The target was viral cathepsin from Papilionoidea: MATSASELKRPFYDVNDAEALFEKFVKDFNKSYKDDADREKHYQAFIKSLHTINELNSRGGSATYGINQFADYTEDEHICCCMNKRSKC

The starting binder was a nanobody, numbered sequentially along its chain: QVQLVESGGGLVQPGRSLRLSCAASGYTVSLYTIAWYRQAPGKQRELVASIRSSGKTVYADSVKGRFTISRDNGKNTVYLQMNSLKPEDTAVYYCNVAYDDYWGQGTQVTVSS

Predicted starting complex, target first:
């Protein structure tokens, strides 16, 4: 039952990992959110980023991926970043 | 392989209550952040309430004190109890896992005299 979990990484984060990681991320990158719902949306996006990071790191390539200032970006924020003149957010 | 199915919507008068259900298959709901969203005609989909695997809950300001999100692990289901319903709560309600891009059909809630 835990066969796939034995490989290199975990396909999900338990509550202690994701919540604590997000609290640290918010402090490290000085994140500010409009209200509780906005913070929760970005927390959900952060969880998705953690899964993506884990997937990329599991592929055995030479690159190592980690949490950066964009880890809480929603899909709309990523699209906006690429389209904006500030084509770099 | 993995599905979340919304149910429990309907037409109700202002001030009344409804309970929405989000039944999961392929997920163990206690391991994930599950959230309710809603979308009214002409508006963007917005977060209503979230329950994290820890049991911590988060609510939009517009529903605090009126709506309660809860989880029944035995039935693998997440609920949204909606009390004191107002016409502005009229929307299609969706449940979702935090990192999943799939959206079901939702369940319509209409609050009208």

All structures and outcomes described here were predicted by computation, and none was measured in an assay.

## R52→F and S53→L

The model suggested that R52→F and S53→L, both in the binder's CDR2, left affinity lower than before. Neither this variant nor the starting design settled into a reliable pose, so contacts could not explain the difference.

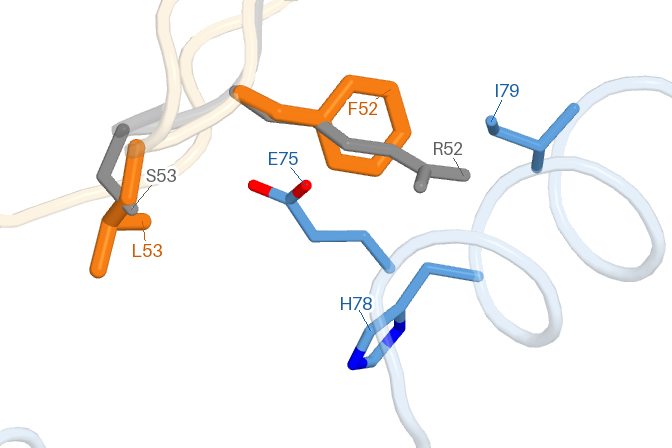
R52→F and S53→L near target E75, H78 and I79, with the old binder laid onto the new pose (old side chains gray, new ones orange, target residues blue). Throughout, dashed lines are the polar contacts of just the one model drawn; only those that persist from model to model count as bonds in the text.

## V58→I and Y99→F

With V58→I in CDR2 and Y99→F in CDR3, the predicted grip tightened. A defined pose emerged, with I58 against target D36 and E40, and F99 against target H51. Both swaps added hydrophobic character, which may have suited the aliphatic stems of the acids and the histidine ring. Their contributions could not be separated, and the pair became the current lead.

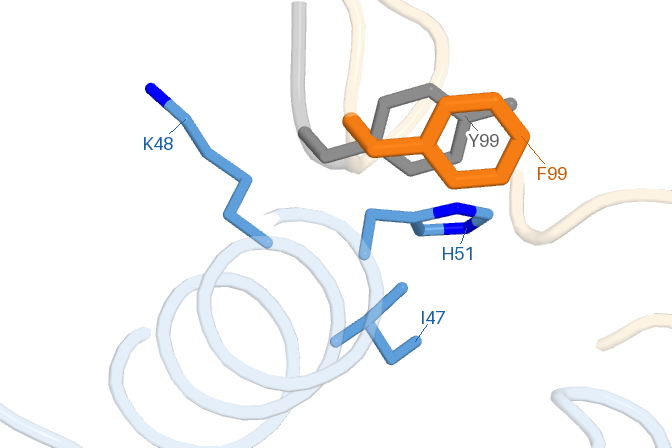
Y99→F beside target I47, K48 and H51.

## R52→H and S54→T

Relative to the current lead, R52→H with S54→T made the modelled interaction far weaker. The binder's R52 had packed against target E19 and Y43 and formed salt bridges with E19 and E40, while its S54 hydrogen-bonded to E19. No credible pose remained, perhaps because histidine, shorter and mostly neutral, could not span the two glutamates.

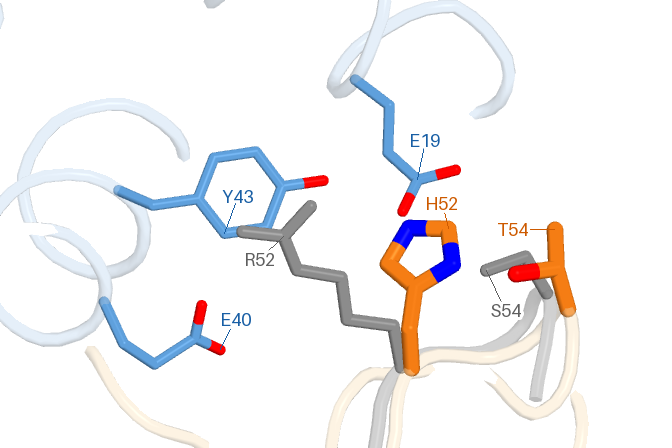
R52→H and S54→T laid onto the earlier pose, near target E19, E40 and Y43.

## S53→I and S54→K

The CDR2 swaps S53→I and S54→K raised predicted affinity. S53 had made no steady contact, whereas I53 grazed target V15 and N16. K54 exchanged the serine's hydrogen bond to target E19 for one to the backbone of N16, and the binder's R52 lost its salt bridge to E19. The longer side chains may have compensated by reaching further along the target. This variant became the current lead.

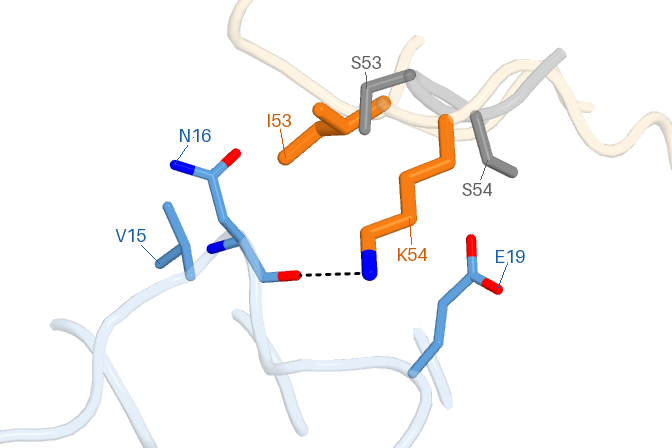
S53→I and S54→K beside target V15, N16 and E19.

## I53→L and A98→V

The computed grip loosened with I53→L in CDR2 and A98→V in CDR3. L53 brushed target N16 but no longer V15. A98 had rested against target Q44 and I47, whereas V98 kept only Q44, although the binder's F99 now reached I47. Both positions may have been sensitive to side-chain shape.

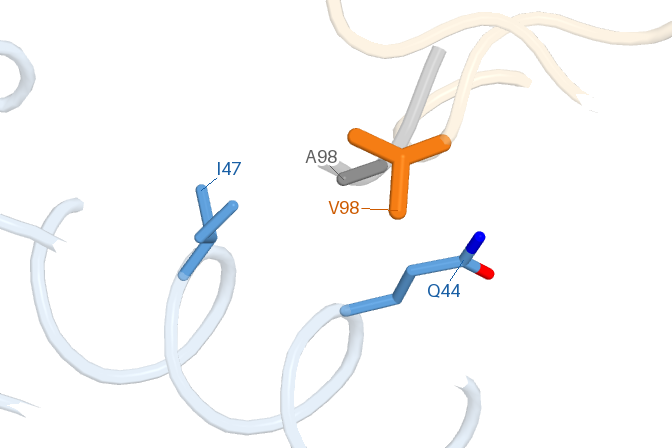
A98→V beside target Q44 and I47.

## I58→M and Y59→S

Together, I58→M and Y59→S in CDR2 greatly weakened the predicted interaction. I58 had lain against target D36 and E40, and Y59 had just reached D36. The variant had no dependable pose, possibly because a flexible methionine and a small serine left this part of the binder less firmly shaped.

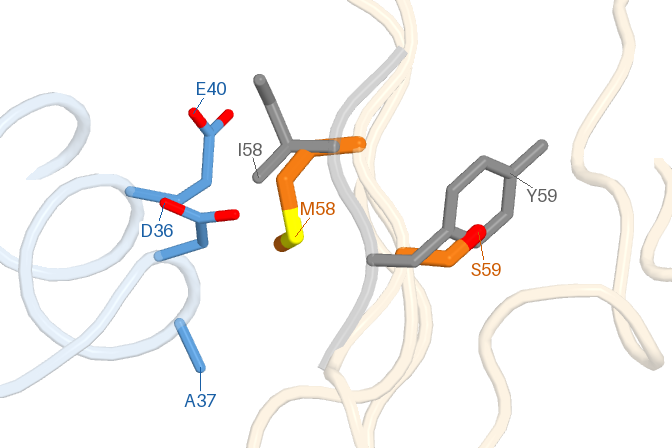
I58→M and Y59→S near target D36, A37 and E40.

## T33→I and A98→H

The model put affinity far lower after T33→I in CDR1 and A98→H in CDR3. Both original residues had packed against target I47, and A98 against Q44 as well. The pose became uncertain, suggesting that one or both larger side chains crowded the target helix.

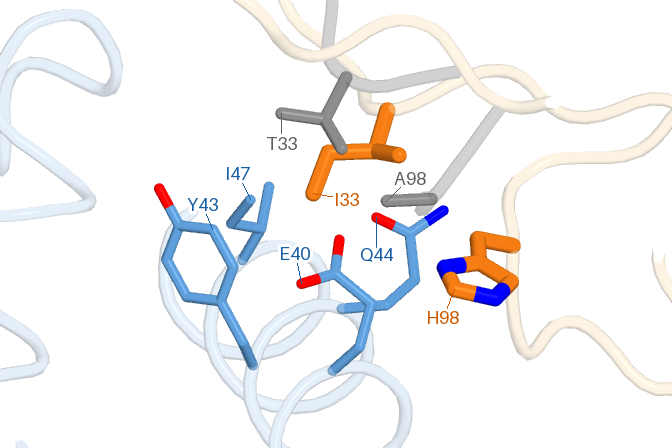
T33→I and A98→H near target E40, Y43, Q44 and I47.

## A35→L and R52→K

Combining A35→L in CDR1 with R52→K sharply loosened the predicted grip. The binder's A35 had only skimmed target Q44, while R52 lay against E19 and Y43 and paired with E40. No stable placement was found. Lysine kept the charge but lacked arginine's flat guanidinium group, and leucine may have been too bulky.

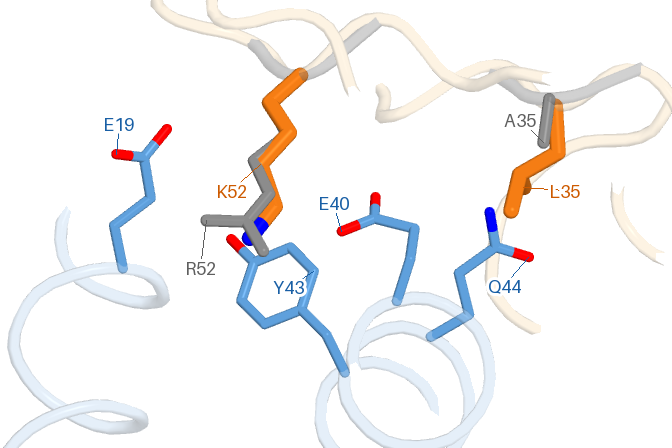
A35→L and R52→K laid onto the earlier pose, near target E19, E40, Y43 and Q44.

## R52→H and I58→H

Against the current lead, R52→H with I58→H made the computed interaction much weaker. Both original residues had engaged target E40, one by a salt bridge and the other by packing. The histidines supported no clear pose and presumably replaced those contacts poorly.

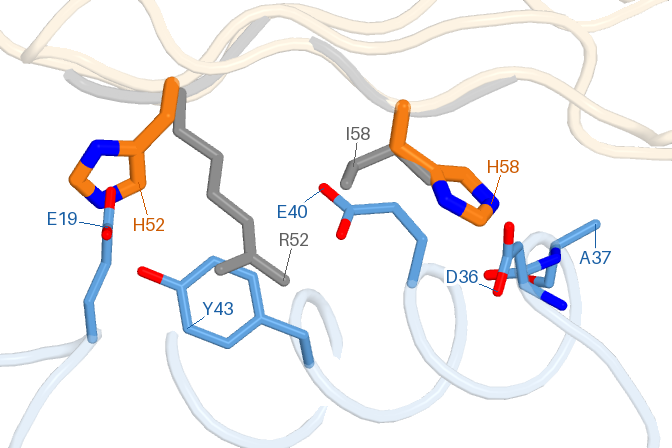
R52→H and I58→H laid onto the earlier pose, near target E19, D36, E40 and Y43.

## R52→T and Y59→G

R52→T and Y59→G left predicted affinity far below that of the current lead, without a reliable pose. Threonine had neither the charge nor the length for arginine's bridge to target E40. Glycine removed the ring that had grazed target D36 and may also have loosened the binder's backbone.

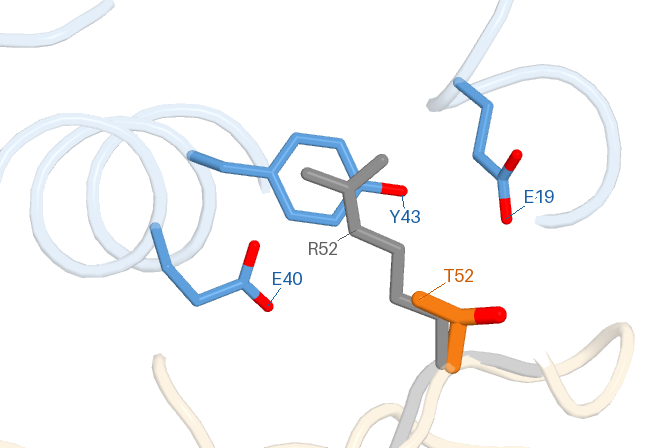
R52→T laid onto the earlier pose, near target E19, E40 and Y43.

## R52→L and D101→Q

The modelled grip slackened greatly with R52→L and the CDR3 swap D101→Q. These neutral replacements removed the binder's side of two salt bridges, from R52 to target E40 and from D101 to target K48. The pose was lost, consistent with a reliance on complementary charges.

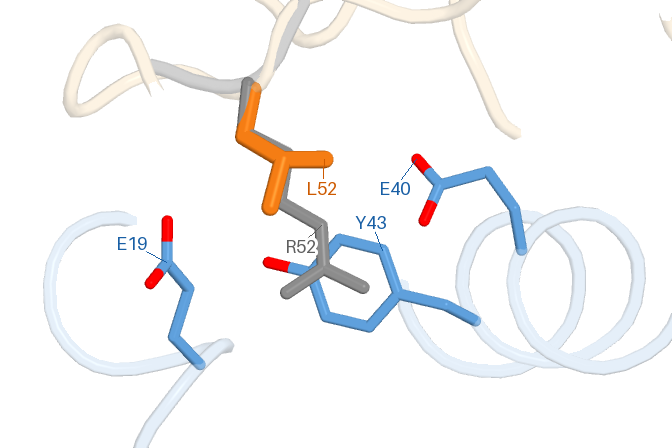
R52→L laid onto the earlier pose, near target E19, E40 and Y43.

## K54→R and D101→L

K54→R with D101→L made the predicted interaction weaker. R54 kept the hydrogen bond to the target's N16 backbone and added a salt bridge to E19, while L101 packed against target K48 in place of the aspartate's salt bridge. The lost charge pair may have outweighed the new one. Because the pose survived, the K48 bridge seemed dispensable for docking.

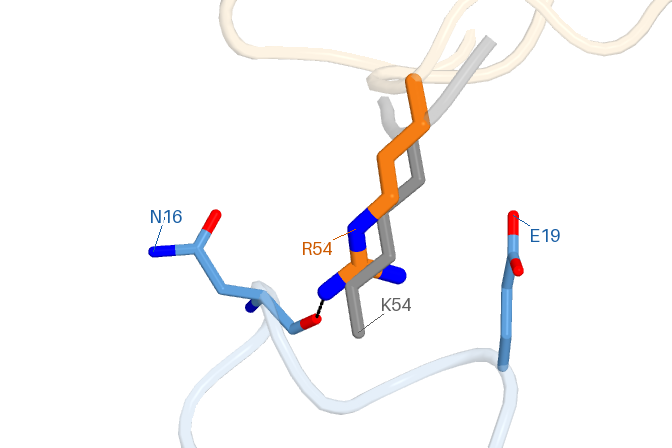
K54→R beside target N16 and E19.

## R52→K and I58→V

According to the model, R52→K and the reversion I58→V left affinity far lower. The variant had no trustworthy pose. Although conservative, both swaps altered residues touching target E40, suggesting that this site required particular shapes as well as a positive charge.

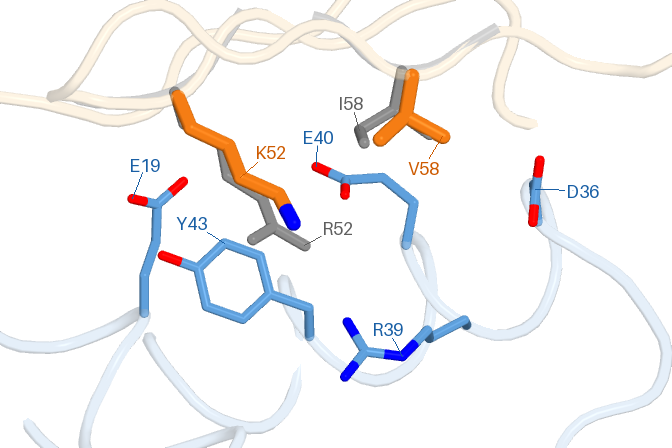
R52→K and I58→V near target E19, D36, E40 and Y43.

## T33→F and R52→Y

The predicted grip of the T33→F and R52→Y variant was much looser, and its placement was unresolved. Phenylalanine may have been too large where threonine had met target I47. Tyrosine could in principle pack against target Y43, but could not reproduce arginine's salt bridge to E40.

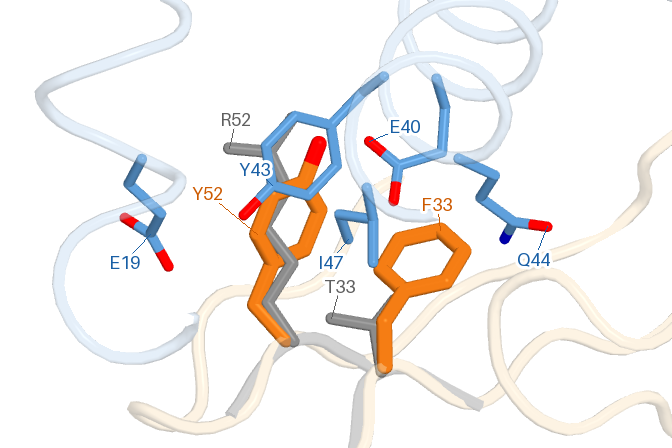
T33→F and R52→Y laid onto the earlier pose, near target E19, E40, Y43 and I47.

## S50→N and K54→H

The CDR2 swaps S50→N and K54→H made the modelled interaction far weaker, leaving no convincing pose. S50 had packed against and hydrogen-bonded to target E40, and K54 had bonded to the N16 backbone. Asparagine may have overfilled the serine's space, or histidine may have fallen short of the lysine's reach.

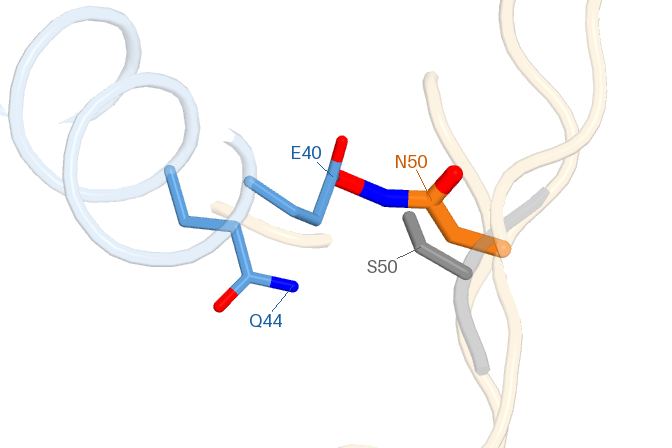
S50→N near target E40 and Q44.

## T28→P and D100→P

The model suggested that T28→P in CDR1 and D100→P in CDR3 left affinity far higher than before. Neither position made steady target contact before or after. Elsewhere, the binder's framework residues Y37 and L47 gained packing against target K41, and R52 regained its salt bridge to E19. Proline restricts the backbone, so one or both swaps may have held the loops in a favorable shape. Both were carried forward.

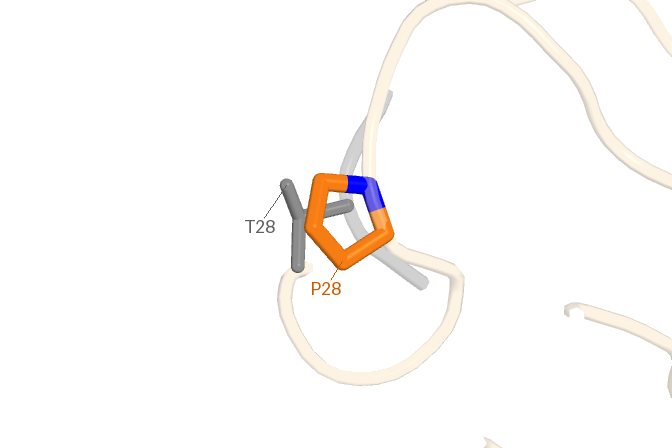
T28→P, with no target residue close enough to be drawn.

## The resulting design

The best design carried T28→P, S53→I, S54→K, V58→I, Y99→F and D100→P. It had a confidently modelled interface and was predicted to bind far better than the starting nanobody.

Its sequence was: QVQLVESGGGLVQPGRSLRLSCAASGYPVSLYTIAWYRQAPGKQRELVASIRIKGKTIYADSVKGRFTISRDNGKNTVYLQMNSLKPEDTAVYYCNVAFPDYWGQGTQVTVSS

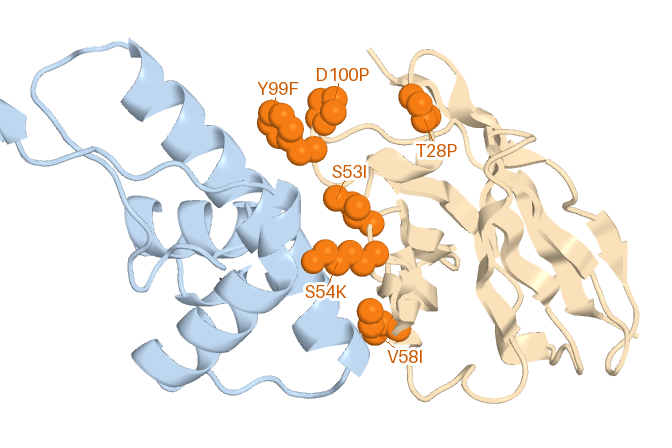
The final complex, with the target pale blue, the binder pale orange and side chains differing from the start as orange spheres.

## What the predictions favored

The predictions favored a binder that matched the charges along a largely helical target face. At the acidic patch, this meant arginine at binder position 52 to bridge target E19 and E40, a small hydroxyl at 50 to bond to E40, and isoleucine at 58 against D36 and E40. The favored design also had isoleucine at 53 and a lysine at 54 that reached the target's N16 backbone.

Further along the helix, the model preferred a compact CDR3 alanine at 98 against target Q44, phenylalanine at 99 against H51 and aspartate at 101 opposite K48, with prolines at the non-contacting positions 28 and 100. The framework contributed too: Y37 engaged target K41 and Q44, L47 covered A37, E40 and K41, and K64 paired with D36. The binder's D61 remained close to the like charges of target D35 and D36, a possible liability that went untested.

The predictions disfavored replacing R52, even with lysine, adding bulk at binder positions 33, 35, 50 or 98, and trimming Y59. Because swaps always came in pairs, these preferences remained inferences, best supported for R52, where every variant that replaced it fared worse.